User: The target is a polyketide cyclase, or one domain of it: MPQIAHFDLVSHWRLDAPVARVWRAITETEHWPRWWPGVVGVTRLNHGDESGVGRVQQITFRTGLGYRLHLVLEVTEVRREERLRAKAAGTLAGEGIWLMKQAAPDAGGHTDVTFVWRVTLPPGVLRWLAPVLGPVFRWNHRRVMRAGRMGLIQYLALMGG

The starting minibinder, 71 residues long, is: NDDDDARDRRDAATDLFRQIVEKLRRSPEGAAFLSSISKEDFLRLFAAFMEPALDPDNDEAFNALRDFLNQ

What is the site like?

Model: It is largely hydrophobic. Target helices supply Trp128, Val132, Val136 and Trp139, along with the charged Arg138 and Arg143, while strands and loops add Leu65, Tyr67, Leu69 and Leu92. Every structure and outcome here is computed, not measured. The starting binder, our first working design, has no reliably predicted position on the target.

User: Does D41A with A48G make a stronger binder or a weaker one?

Model: A weaker one, by prediction. Both replacements trim side chains in binder helix 3. Glycine may loosen that helix, but there are no dependable contacts to explain the result.

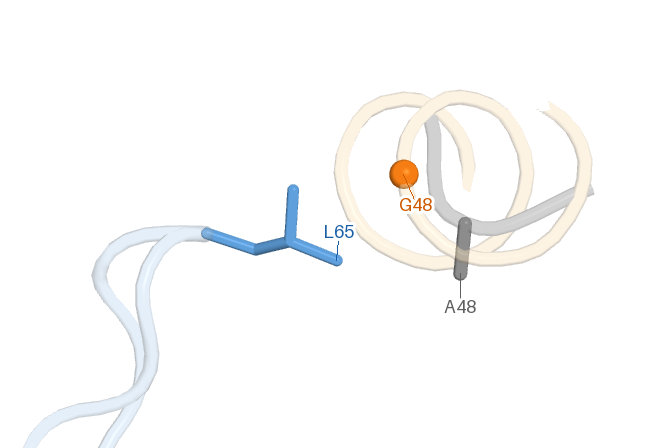
A48G near target Leu65, with the old binder laid onto the new pose, the old side chain gray, the new orange and target residues blue. Only one of the repeated predictions is pictured each time, with dashes for its possible hydrogen bonds; the description keeps to bonds found in a majority of the models.

User: Is binding better after E51R and P52L?

Model: No, it is predicted to be worse. These reverse a charge and remove a proline in helix 3. Neither design docks convincingly, so the cause is unclear.

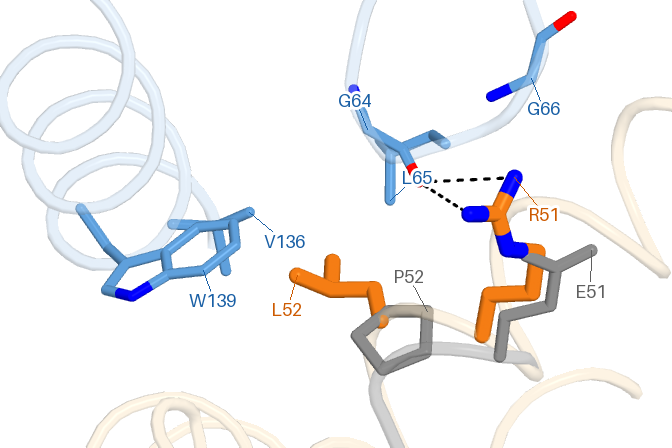
E51R and P52L near target Leu65, Val136 and Trp139, with the old binder laid onto the new pose.

User: Is the binder improved by E29L with P52K?

Model: It appears not; modelled binding worsens. Helix 2 loses an acid and helix 3 gains a base, with no trustworthy interface to interpret.

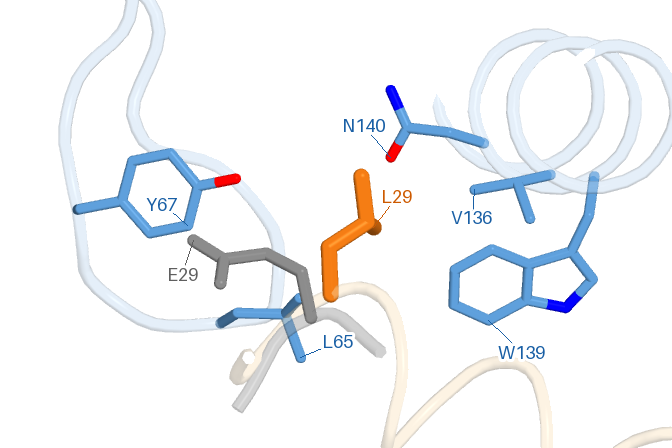
E29L near target Tyr67 and Trp139, with the old binder laid onto the new pose.

User: Should I expect F33T and A61I to boost binding?

Model: No, expect little change. With a smaller side chain in helix 2 and a larger one in helix 4, placement stays uncertain. The start remains the working design.

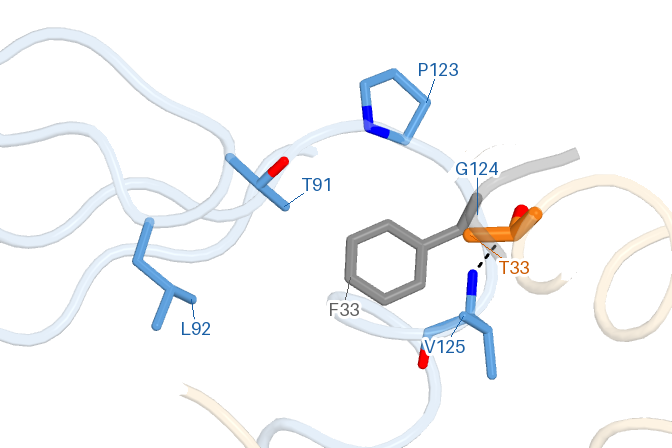
F33T near target Leu92 and Val125.

User: Would a design with P52F and L65A bind better or worse?

Model: Far better, the predictions say, and it becomes the working design. A defined pose appears, with binder Phe52 in helix 3 against target Val136 and Trp139, and binder Ala65 in helix 4 against target Val132. The ring may cover hydrophobic surface, or alanine may let helix 4 sit closer; this pair cannot separate the two.

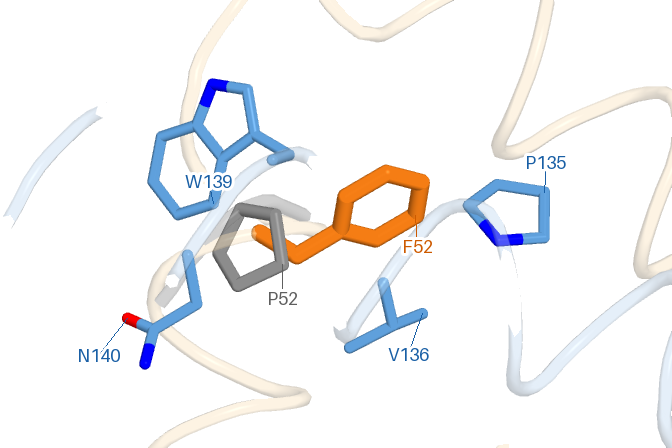
P52F near target Val136 and Trp139.

User: Would R44E count as affinity-maturing?

Model: No, it sharply erodes predicted affinity. Binder Arg44 in helix 3 rests on target Leu69, and with glutamate the pose becomes uncertain. Arginine's reach, its charge or both probably matter.

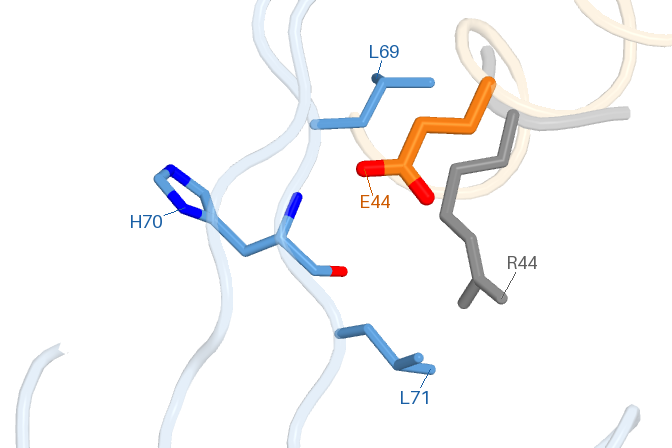
R44E near target Leu69 and His70, laid onto the earlier pose.

User: Is the A48L design stronger or weaker?

Model: Neither; predicted binding is about equal, so it is not kept. Binder Ala48 in helix 3 only grazes target Val136 and Asn140, whereas leucine presses against both and Phe137. Contacts elsewhere are both gained and lost, perhaps cancelling any benefit.

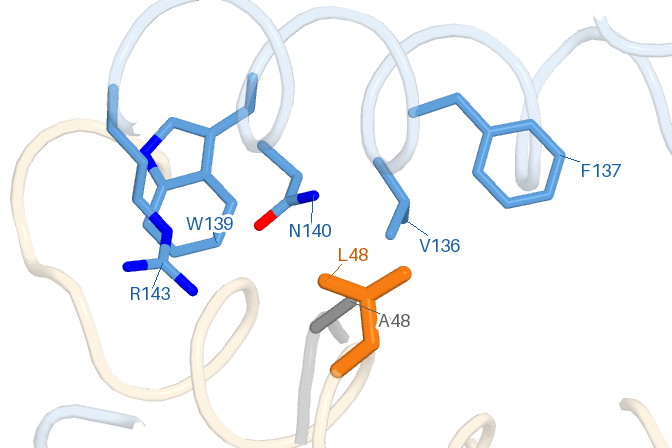
A48L near target Val136, Phe137 and Asn140.

User: Is binding better after R44E with F52P?

Model: No, it is computed to be far worse. The pose that sets binder Arg44 on target Leu69 and binder Phe52 on target Val136 and Trp139 is no longer reliable. R44E does that alone, so this says little about proline.

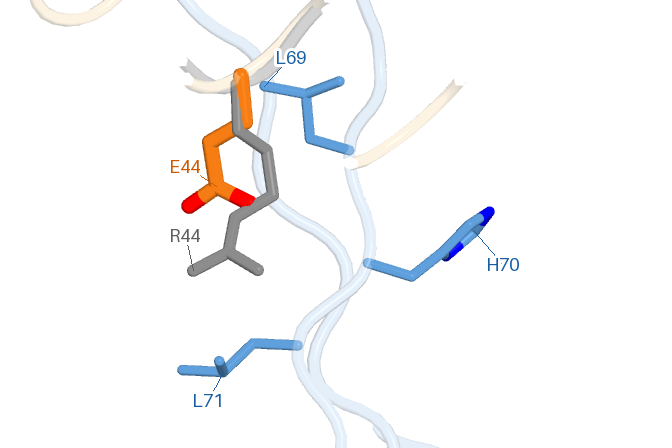
R44E beside target Leu69 and Leu71, laid onto the earlier pose.

User: Do G30M and A48Q improve the binder?

Model: It appears not; predicted binding falls steeply. Binder Gly30 in helix 2 brushes target Val125, and binder Ala48 lies near target Val136 and Asn140. The variant has no settled position. Methionine may crowd the interface, or polar glutamine may suit its greasy surroundings poorly.

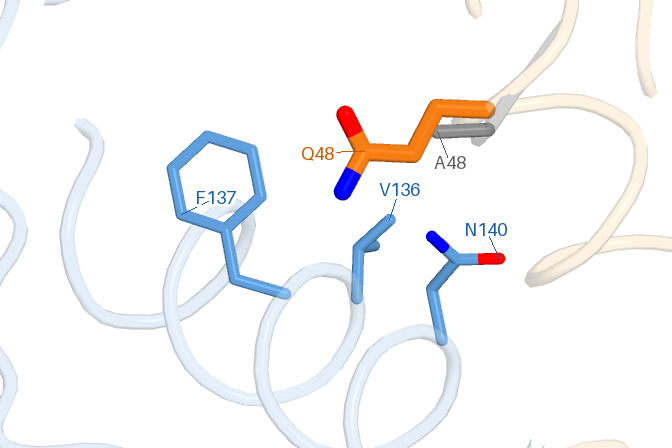
A48Q near target Val136, Phe137 and Asn140, laid onto the earlier pose.

User: Should I expect a boost from A48L with F52P?

Model: Yes, a large one is predicted, and this becomes the working design. Binder Pro52 meets target Val136 and Trp139 as phenylalanine does, while binder Leu48 here only skims target Val136 and Asn140. Among other shifts, binder Leu24 gains target Trp128. Since A48L alone changes little, proline seems preferable alongside Leu48, though the local contacts don't show why.

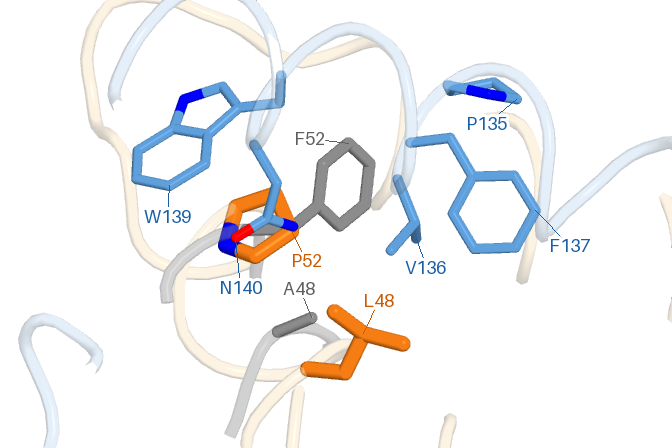
F52P and A48L near target Val136, Phe137 and Trp139.

User: Would the E51R design bind better or worse?

Model: Far worse, as modelled. Binder Glu51 in helix 3 forms a salt bridge with target Arg143. Arginine keeps the hydrogen bond to the target's Gly64 backbone and the contacts with its Leu65 and Trp139, but brings positive charge close to Arg143, which probably repels it.

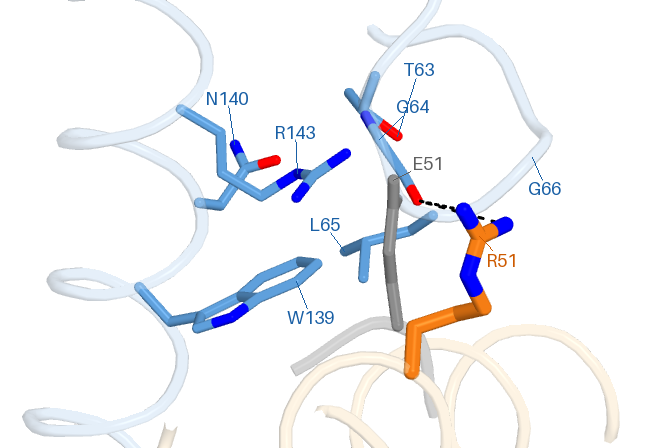
E51R near target Gly64, Trp139 and Arg143.

User: Would I20W with F68I mature affinity?

Model: No, computed affinity drops greatly, and the docking becomes doubtful. Binder Ile20 in helix 1 just reaches target Leu129, while binder Phe68 in helix 4 spans target Trp128, Leu129 and Val132. Tryptophan may be too bulky, or isoleucine too small to cover that patch.

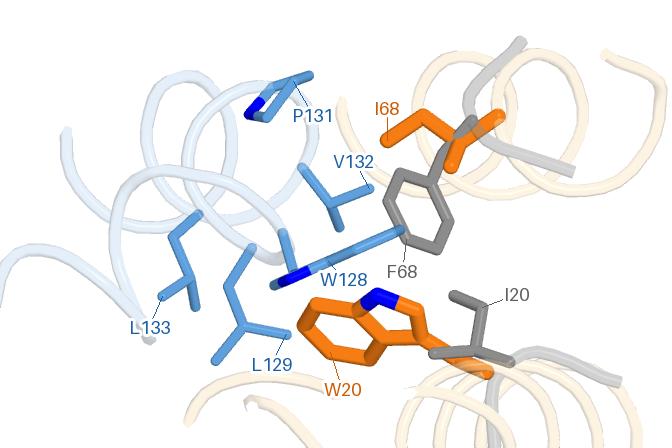
F68I and I20W near target Trp128, Leu129 and Val132.

User: Do L48Y and P52N give a stronger binder or a weaker one?

Model: A much weaker one, by prediction. Binder Tyr48 trades leucine's light contacts for packing against target Leu92, Phe137 and Asn140, while binder Asn52 keeps target Val136 but loses Trp139. Contacts from binder helices 1 and 2 also rearrange. The large ring may displace the binder, or asparagine may be too polar here.

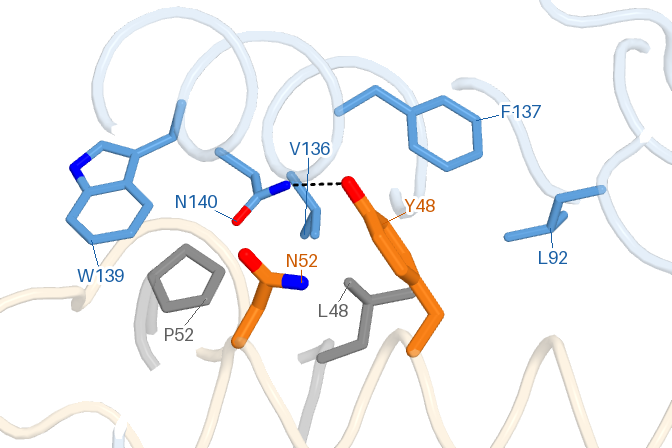
L48Y and P52N near target Leu92, Phe137 and Trp139.

User: Is binding better after E51L, or not?

Model: Better, the predictions say, and the replacement joins the working design. Binder Leu51 gives up glutamate's bonds to target Arg143 and Gly64 but still lies against target Leu65 and Trp139. A nonpolar side chain there apparently outweighs the salt bridge. Binder Glu40 also gains contacts with target Leu69 and His70, and binder Asp41 with target Thr91.

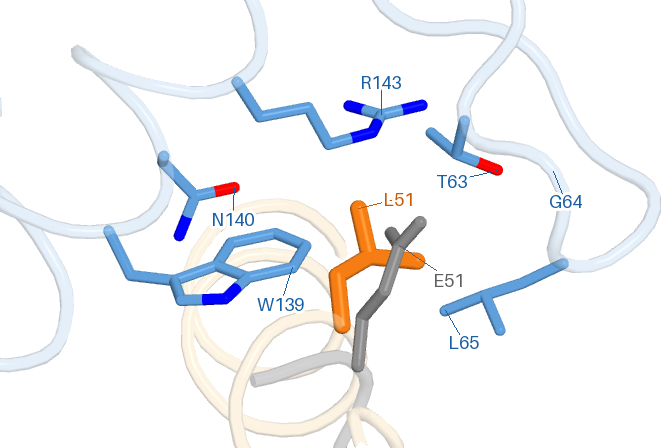
E51L near target Leu65, Trp139 and Arg143.

User: Is this binder improved by R44S?

Model: It appears not; modelled binding worsens. Binder Arg44 lies across target Leu69 and Leu92 and hydrogen-bonds to the target's His70 backbone. Serine hardly reaches Leu69 and seems too short for either job.

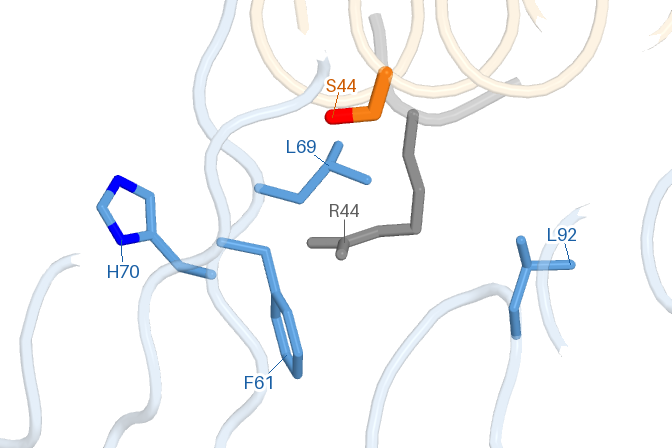
R44S near target Leu69, His70 and Leu92.

User: Should I expect D41T with R44E to boost binding?

Model: No, expect a steep decline. Binder Asp41 in helix 3 hydrogen-bonds to target Thr91, whereas threonine makes no lasting contact. Binder Glu44 keeps target Leu69 but loses Leu92 and the His70 bond, plausibly because a carboxylate cannot donate hydrogen bonds as arginine does. Threonine's share of the decline is unknown.

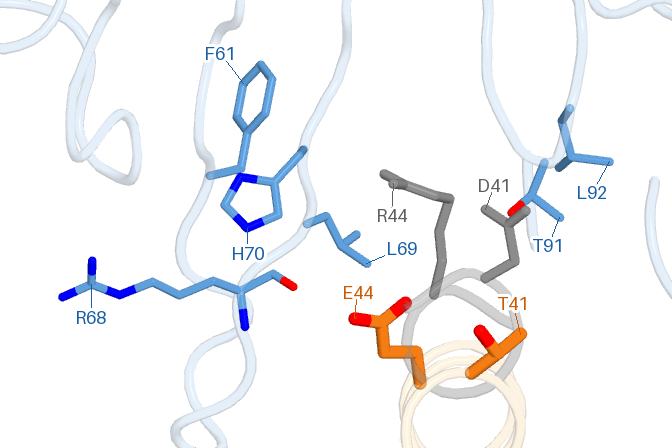
R44E and D41T near target Leu69, His70 and Thr91.

User: Would D41T with L45Y bind better or worse?

Model: Far worse, by prediction. The bond to target Thr91 goes again. Binder Leu45 in helix 3 sits against target Leu92, whereas tyrosine only brushes target Thr91 and Leu126. Either loss could be responsible.

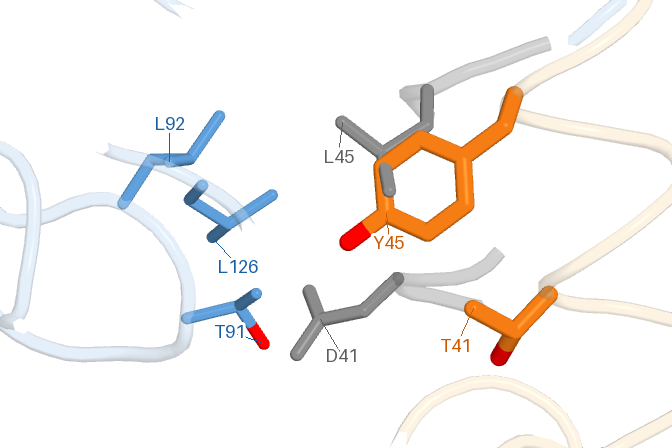
L45Y and D41T near target Thr91, Leu92 and Leu126.

User: Would L43F with D55F be affinity-maturing?

Model: No, predicted affinity erodes badly, and no clear pose remains. Binder Leu43 in helix 3 contacts target Tyr67 through packing and a backbone hydrogen bond, and binder Asp55, in a loop, hydrogen-bonds to target Trp139. Phenylalanine may fit poorly at 43, and its side chain cannot supply that bond at 55.

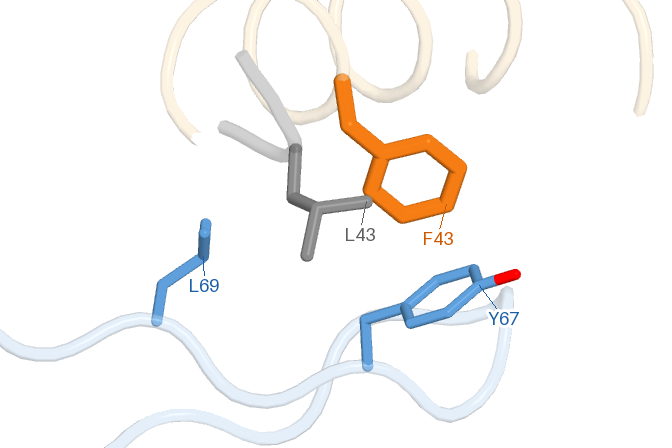
L43F near target Tyr67 and Leu69.

User: Which design ranks best overall?

Model: The one carrying A48L, E51L and L65A, with Pro52 restored. It has a confidently modelled interface and is predicted to bind far better than the start. Its sequence is: NDDDDARDRRDAATDLFRQIVEKLRRSPEGAAFLSSISKEDFLRLFALFMLPALDPDNDEAFNAARDFLNQ

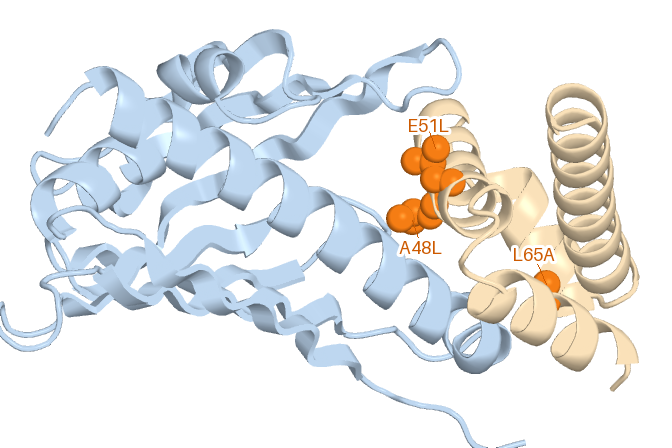
The final complex, with the target pale blue, the binder pale orange and side chains that differ from the start as orange spheres.

User: What does this target want from a binder?

Model: The predictions favor a mostly hydrophobic face on binder helix 3, held by a few hydrogen bonds. Single replacements give the clearest evidence: arginine at 44, reaching target Leu69, Leu92 and the His70 backbone, and leucine at 51, against target Leu65 and Trp139. Binder Leu48 and Pro52 are favored together, around target Val136.

Evidence from paired replacements is less certain. It favors a small Ala65 by target Val132, an aromatic Phe68 by target Trp128, leucines at binder 43 and 45, and aspartates at binder 41 and 55 to bond with target Thr91 and Trp139.

The predictions argue against glutamate or serine at binder 44, and against positive charge at 51, beside target Arg143. More tentatively, they disfavor extra bulk at binder 20 and 30, and glycine, glutamine or tyrosine at 48.